Tuning a minibinder against an Acinetobacter lipoprotein

An arginine projects from a helix of this Acinetobacter lipoprotein, near a loop of tyrosines and prolines. Our starting minibinder lays its second helix across that site. Every structure here is computed, and every gain or loss in binding is a prediction rather than a measurement.

Target: MKLTQKIYICFLSLILSGCYTTQFLTEPNYPTEAALVANAYENGLSADIDISYEQAFNHLKQAYQQCVAFTTEEDLVYSDNRLEEHLEMGTIFIKVYPNQFLQKTLVEGLTDHKTRITLFLPRAYPYAQSRFKRDLIRALGQDPECNIGVVVPVKN

Starting binder: DEFELLEFRVGKKTEVRIEPEDDKYFELSIRYGDKEKTGRVPKTLEALNEAVEEMLRELIEDKKEFENTLVDVFDTLYFLDKAREVRKRRN

A model of the two together, with the target as the first chain:
């Protein structure tokens, strides 16, 4: 076998399919905020960004309402939020009607220009790190494009 | 039959369509602008997510757009699956 064929074969080694473990294991029902937090992927993902907490909160609230929450004829996934100005803190949830918690995002003012974002996702959520990276960009107001989640269920 | 026909948009250019083909397979279609990919996918969410990633990687050249689109599709599928589970428990 020619040397060039050996080199070519080495470079053409099959790229193994990514070991991207998508987990669809049955997971606990999270009827409370505390249950979600106690079972969150890596106990929550956290980072500090250079923006005020109010701006980060407003950017994330808008992004979640436009990009993550959706309504079909039979299902409601909605965002619910609170702002506690005396604590310089905001909280945003993604919930399934009537009361299953699927996500918590905590927005904590550190200084006038620095905010800590913490994202709690269920342990079984796929690609939590990529979602967190996306949410940091959303919080900075630097992700203007957003899906309009139109889900059209088919009649059975 | 955990999934029914689903059709949704992601961003301005991407549409995802999932049809129940038979007892074992979905037909997954993803359109990106003028381009489209279609394939038969085993009826598991794991196989569906893998097929979505492969199709989006072939359809979307821009790395940032690919990653954002992938996250948005996975968000929609995950949260919709959870919403359907909650609905089934209520009924």
């Amino acid at each position: 076998m020619k040397l060039t064929q050996k080199i070519y074969i080495c470079f053409l080694s099959l790229i193994l399919s990514g070991c991207y473990t998508t987990q669809f294991l049955t997971e606990p029902n999270y009827p409370t905020e505390a249950a979600l937090v106690a079972n969150a992927y890596e106990n929550g993902l956290s980072a500090d960004i250079d923006i005020s907490y109010e701006q980060a909160f407003n950017h994330l609230k808008q992004a979640y309402q436009q990009c993550v929450a959706f309504t079909t004829e039979e299902d409601l996934v909605y965002s619910d939020n609170r702002l506690e100005e005396h604590l310089e803190m905001g909280t945003i949830f993604i919930k399934v009607y009537p009361n299953q918690f699927l996500q918590k995002t905590l927005v904590e003012g550190l200084t006038d220009h620095k905010t800590r974002i913490t994202l709690f996702l269920p342990r079984a959520y796929p690609y939590a790190q990529s979602r967190f990276k996306r949410d940091l960009i959303r919080a900075l107001g630097q992700d203007p494009e957003c899906n309009i989640g139109v889900v059209v269920p088919v009649k059975n | 039959d955990e999934f029914e026909l689903l059709e949704f948009r992601v961003g301005k250019k991407t549409e995802v369509r999932i049809e129940p083909e038979d007892d074992k397979y979905f037909e997954l279609s993803i359109r990106y602008g003028d381009k489209e990919k279609t394939g038969r996918v085993p009826k598991t969410l794991e196989a569906l997510n893998e097929a979505v990633e492969e199709m989006l990687r072939e359809l979307i050249e821009d790395k940032k757009e690919f990653e954002n689109t992938l996250v948005d599709v996975f968000d929609t599928l995950y949260f919709l699956d959870k919403a359907r589970e909650v609905r089934k428990r209520r009924n």

Each round changes the parent, the best design so far, and is compared with it. Changed residues are always the binder's.

What happens with F74Y/A83L? F74 rests on target Y127, and A83 on target D75 and V96.

Prediction: The pair is computed to be strongly unfavorable, and no reliable bound arrangement emerges. Crowding is possible, but without contacts to inspect we cannot blame either change.

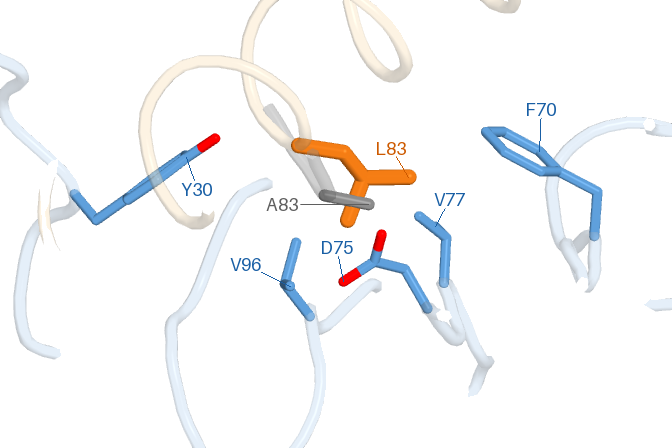
A83L near target D75 and V96, with the old side chain gray, the new one orange and target residues blue. Each close-up shows one of several predicted models, with close polar atoms joined by dashes; the text counts only contacts that most of the models share.

What does N68D do? N68 lies against target R134 and makes a backbone hydrogen bond with it.

Prediction: Binding is computed to be essentially unchanged, and the parent stays. Aspartate keeps those contacts and adds a salt bridge to R134 as the binder shifts. Binder D72 already pairs with that arginine, so another acid may add little.

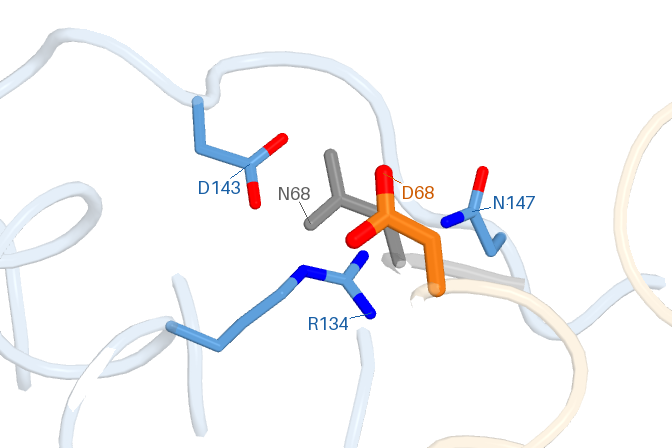
N68D near target R134, D143 and N147.

How does V71I/F79V fare? V71 touches target S130 and R131, while F79 sits among target V68, F70, V77, I94 and L102.

Prediction: It scores below the parent. The binder moves, and I71 keeps the same partners, but V79 misses V68 and I94. An underfilled hydrophobic pocket is the likelier cause, though neither change is tested alone.

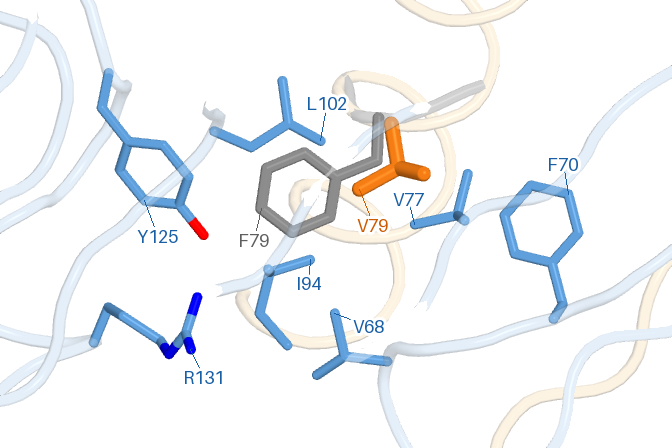
F79V among target V68, F70, V77, I94 and L102.

What about R84L/R87F? R84 grazes target D75, and R87 forms salt bridges with target E74 and D75.

Prediction: These changes are predicted to weaken binding. The pose moves, and neither new side chain holds a lasting contact. Nonpolar groups probably suit this acidic loop poorly.

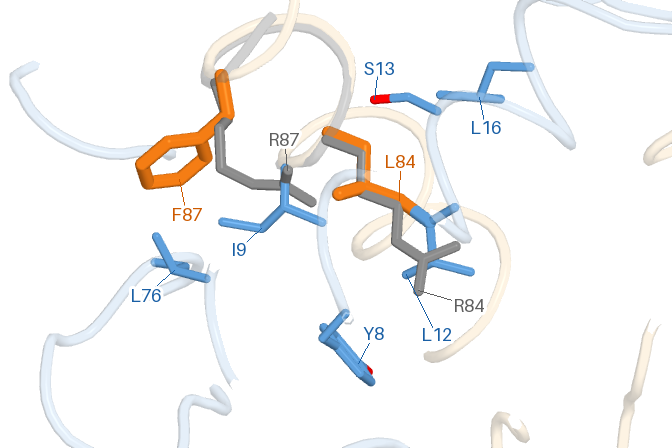
R84L/R87F, with the old binder laid onto the new pose and target Y8, I9, L12, S13, L16 and L76 drawn.

What does F74V do, replacing the ring that rests on target Y127?

Prediction: This design is predicted to bind better and becomes the parent. V74 touches both P126 and Y127 of the target, and the repositioned binder gains a hydrogen bond from R89 to the backbone of target N29. Compact valine may let the helix settle more snugly.

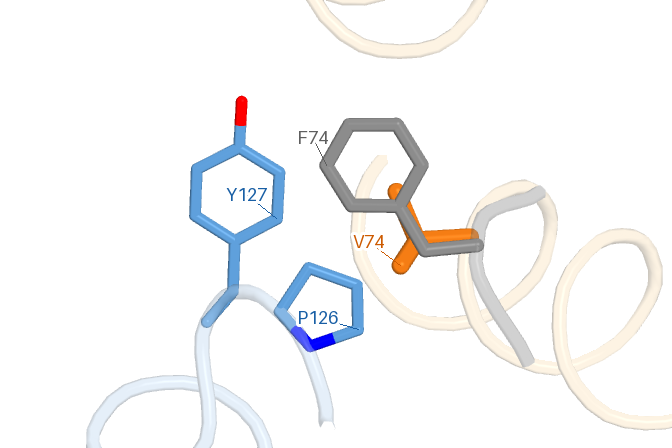
F74V beside target P126 and Y127.

Does V73I/T76V matter? V73 has no consistent target contact, and T76 only brushes target F70.

Prediction: The pair is computed to be favorable and is carried forward. Their own contacts hardly change and so do not explain the gain. Elsewhere, binder E53 reaches target Y127 and V74 reaches target Y125, while hydrogen bonds to target R134 and N29 disappear. Better packing within the binder might be responsible.

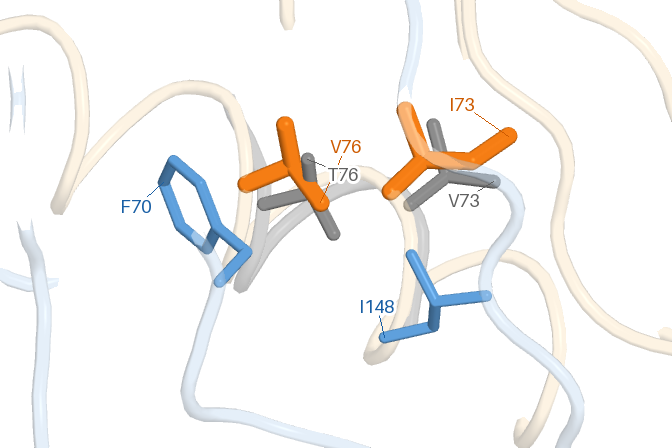
V73I/T76V near target F70 and I148.

What comes of L5W/V86F? L5 lies by the target's C-terminal tail, and V86 touches target V96 and Q100.

Prediction: The design scores level with the parent, which stays. W5 lies on target P153 and F86 adds target L102, while binder R90 loses its packing on target Y97. These edge positions seem to accept bulk without rewarding it.

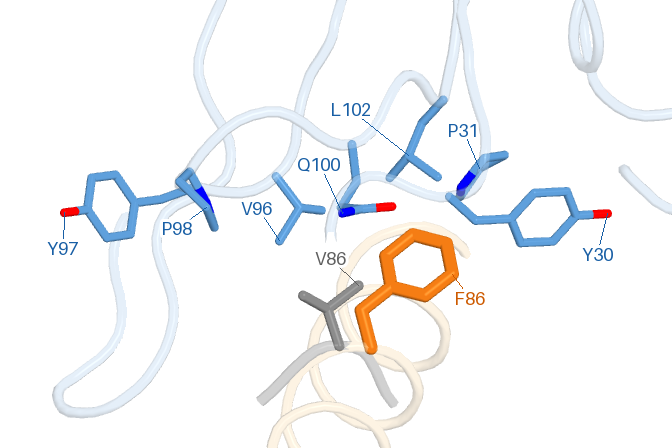
V86F near target V96, Q100 and L102.

How does D72E/D75N fare? D72 forms salt bridges with target R134 and R138. Binder D75 forms one with target R131 and hydrogen-bonds to target Y125.

Prediction: Binding is predicted to weaken. E72 keeps its bridges. N75 hydrogen-bonds to target Y125, R131 and the V68 backbone, but has no charge to offer R131. That lost pairing is the likelier cost, although E72 may contribute.

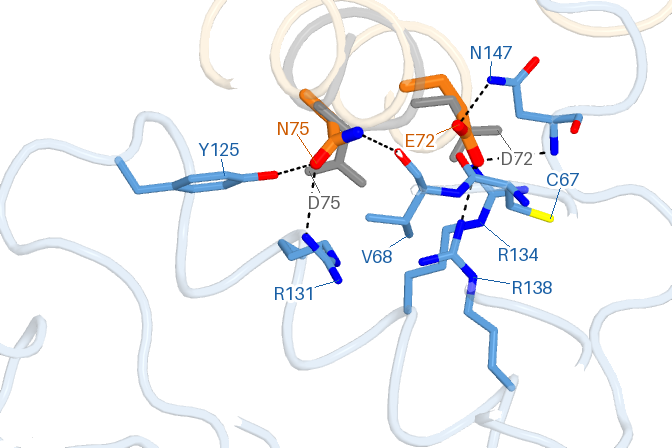
D72E/D75N near target Y125, R131, R134 and R138.

What about V74L, where valine nestles against target Y125, P126 and Y127?

Prediction: It scores far below the parent. Leucine loses Y125, and binder E53 loses target Y127. Size alone seems an incomplete explanation, since the starting design accommodates phenylalanine here. Shape may matter, as leucine branches farther from the backbone than valine.

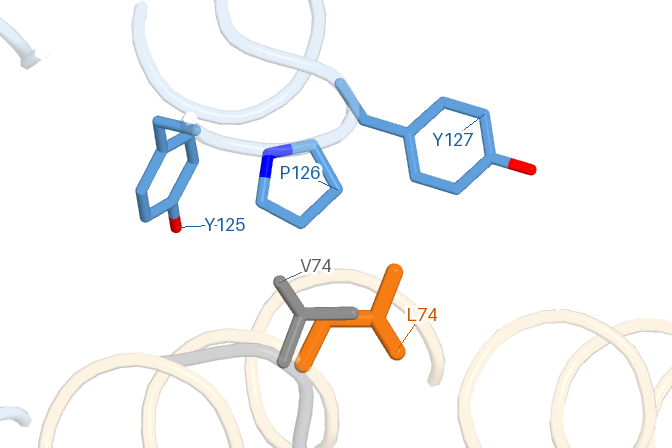
V74L against target Y125, P126 and Y127.

What follows from the charge reversal E7K? E7 sits in the binder's first strand, hydrogen-bonded backbone to backbone with target V151.

Prediction: Computed binding hardly moves, and the parent is kept. K7 only skims target G149, V150 and V151, suggesting that neither this charge nor that bond is decisive.

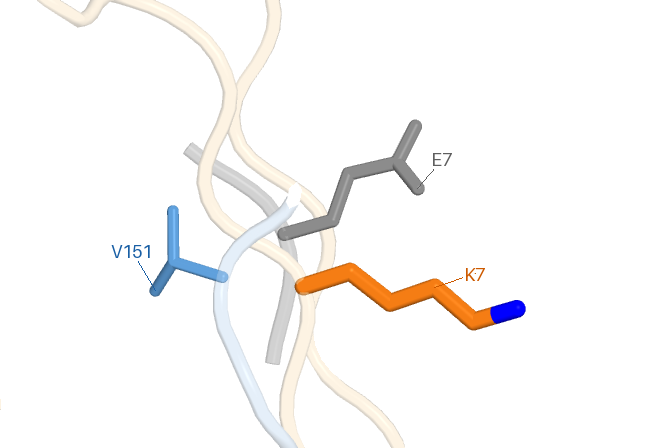
E7K beside target V151.

What does L70Y/R87V do? L70 leans on target Y127, and R87 pairs with target E74 and D75.

Prediction: The design is predicted to bind much worse. In a shifted pose, Y70 hydrogen-bonds to Y127, while V87 scarcely reaches the acids. Losing those salt bridges probably hurts, though the larger tyrosine could share the blame.

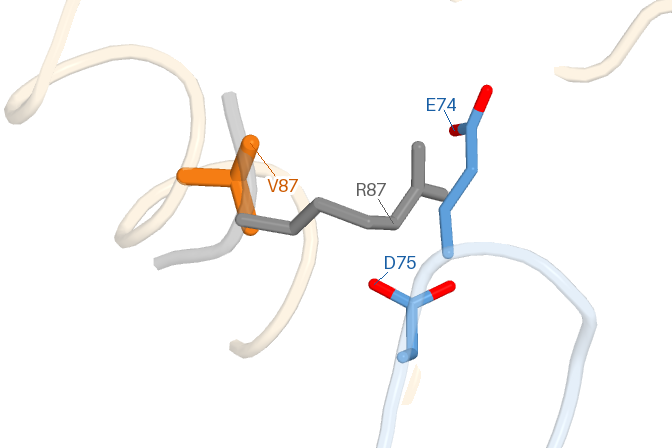
R87V near target E74 and D75.

And V74L/F79L? V74 meets target Y125, P126 and Y127, and F79 occupies the pocket lined by target V68, F70, V77, I94 and L102.

Prediction: This pair is computed to be highly unfavorable. The binder shifts, L74 retains only Y127, and L79 misses V68 and I94, as valine did. V74L alone already carries a large predicted penalty, so the cost of F79L is uncertain.

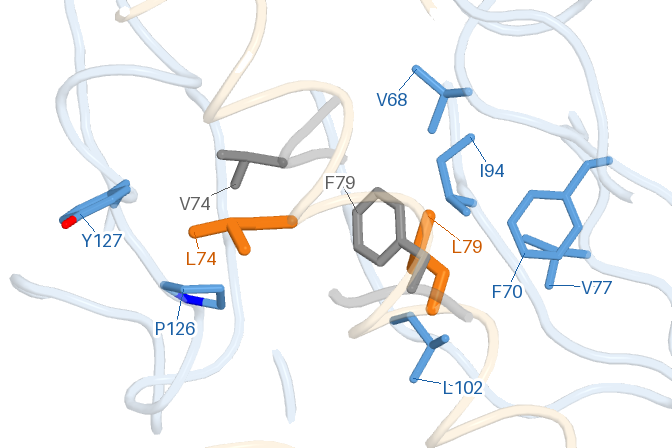
V74L/F79L with target V68, F70, V77, I94, L102, P126 and Y127.

What happens with L6I/R87K? L6 grazes target V151, and R87 bridges target E74 and D75.

Prediction: The result scores below the parent. I6 still grazes V151, while K87 pairs only with E74. Arginine's broad guanidinium group may span neighboring acids better than lysine's amine, though I6 cannot be excluded as a cause.

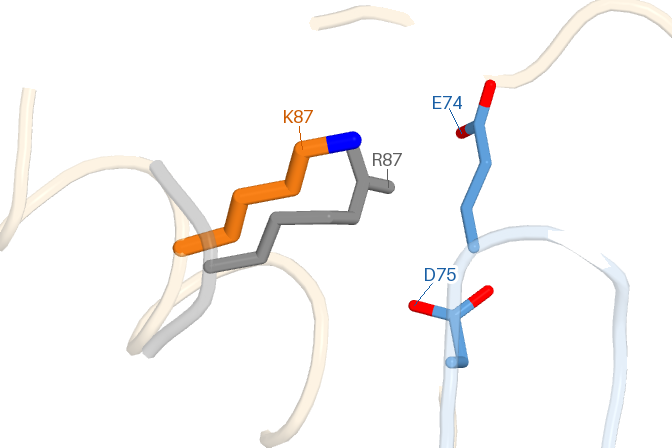
R87K near target E74 and D75.

How does N49F/Y78F fare? N49, on the first helix, brushes target P126 and Y127. Y78 lies on target P122 and Y125.

Prediction: Together they are predicted to strengthen binding, giving a new parent. F49 settles on P126, and F78 adds target A124 to its partners. Nonpolar rings plausibly suit this proline-rich loop, but we cannot divide the credit.

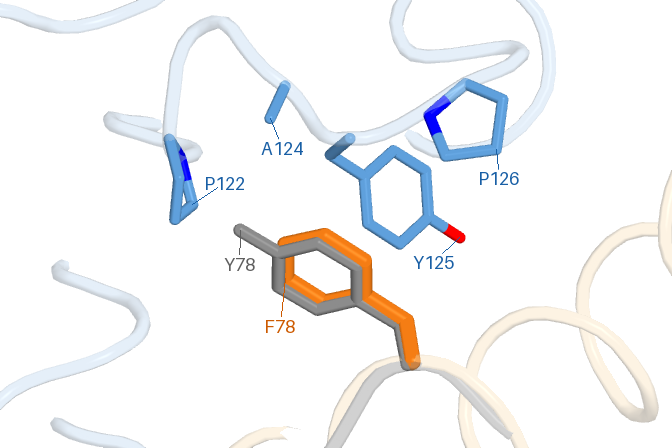
Y78F beside target P122, A124, Y125 and P126.

What about L5E/E53Y? L5 touches target P153, while E53 lies against target Y127 and hydrogen-bonds to it.

Prediction: The pair is computed to be neutral and is not kept. E5 moves to target V154, and Y53 stays on Y127 without the hydrogen bond. Ring packing may compensate for that loss.

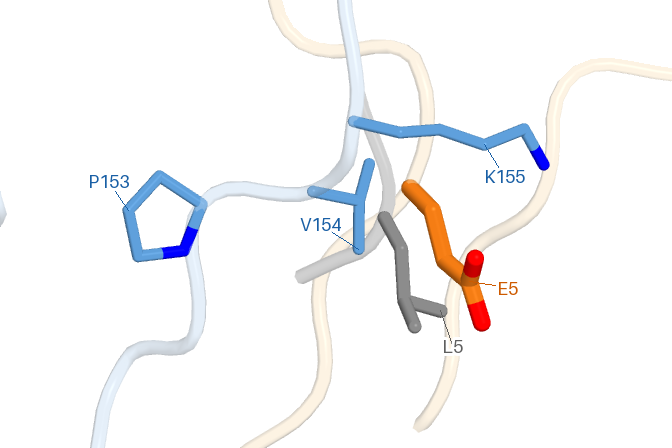
L5E near target P153, V154 and K155.

What does E54K/D75E do? E54 has no regular target partner, while binder D75 engages target Y125 and R131.

Prediction: This design is predicted to bind worse. K54 also stays clear of the target. E75 keeps the R131 salt bridge and touches target V68, but loses the Y125 hydrogen bond. Together with the asparagine round, this suggests that both charge and length matter.

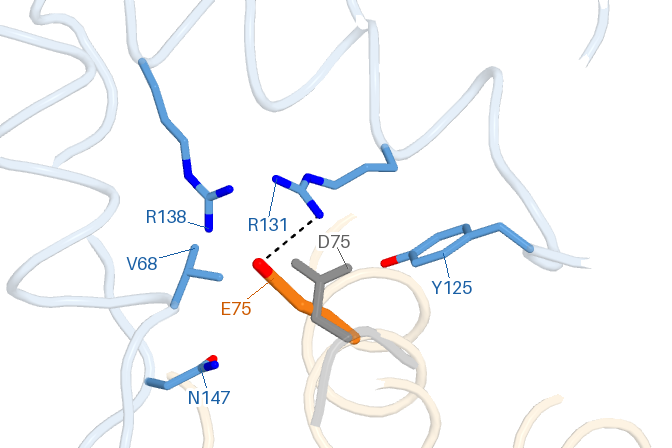
D75E near target V68, Y125 and R131.

What comes of F78W/A83F? F78 covers target P122, A124 and Y125, and A83 faces target D75 and V96.

Prediction: It scores well below the parent. W78 loses A124. F83 adds target E74 and L76, but binder F79 loses target F70, and binder R87 its bridge to target D75. The ring at 83 may wedge its neighbors away, though W78 could also contribute.

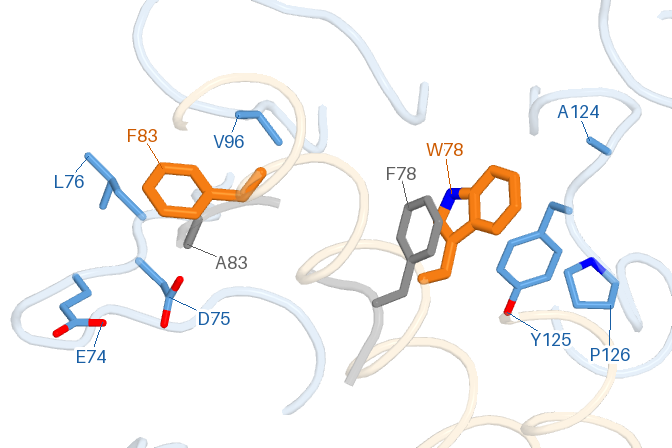
F78W/A83F with target E74, D75, L76, V96, A124 and Y125.

How does L6F/E7Y fare? L6 skims target V150 through V152, and E7 makes its backbone bond with target V151.

Prediction: Binding is predicted to stay about the same, so the parent remains. F6 reaches target P153, while Y7 keeps only glancing contacts. This strand again appears tolerant.

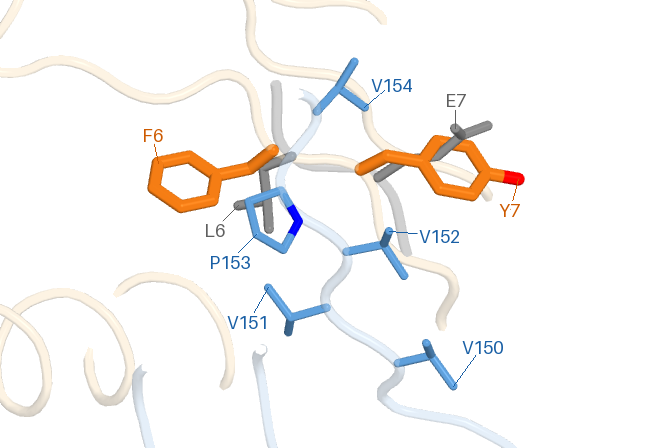
L6F/E7Y along target V150 through V154.

The best design carries N49F/V73I/F74V/T76V/Y78F. It is predicted to bind far better than the start, with a confidently modelled interface.

Final binder: DEFELLEFRVGKKTEVRIEPEDDKYFELSIRYGDKEKTGRVPKTLEALFEAVEEMLRELIEDKKEFENTLVDIVDVLFFLDKAREVRKRRN

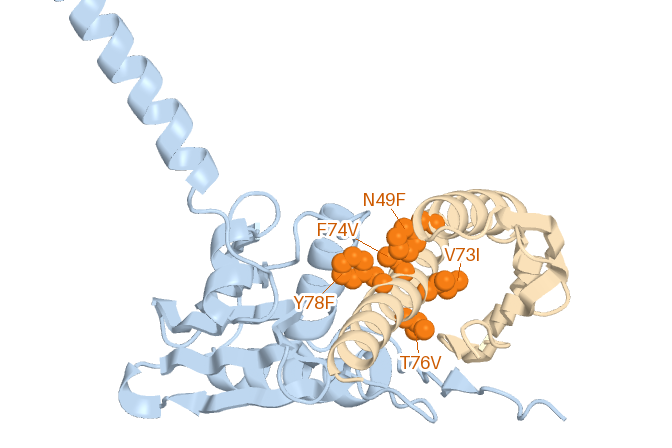
The final complex, with the target pale blue, the binder pale orange and side chains that differ from the start as orange spheres.

What does this target want? The predictions favor nonpolar cover for its loop from P122 to Y127: valine at binder position 74, rather than leucine or phenylalanine, and phenylalanines at 49 and 78, supported as a pair. They also favor I73 with V76, and keeping F79 in the pocket around target F70.

Among the binder's charges, the predictions favor D75 for target R131 and Y125, and R87 for target E74 and D75, with D72 retained against target R134 and R138. Avoid shrinking 79, enlarging A83, lengthening or neutralizing 75, and replacing R87, remembering that each of these warnings comes from paired changes. Binder positions 5 to 7 appear to leave more freedom.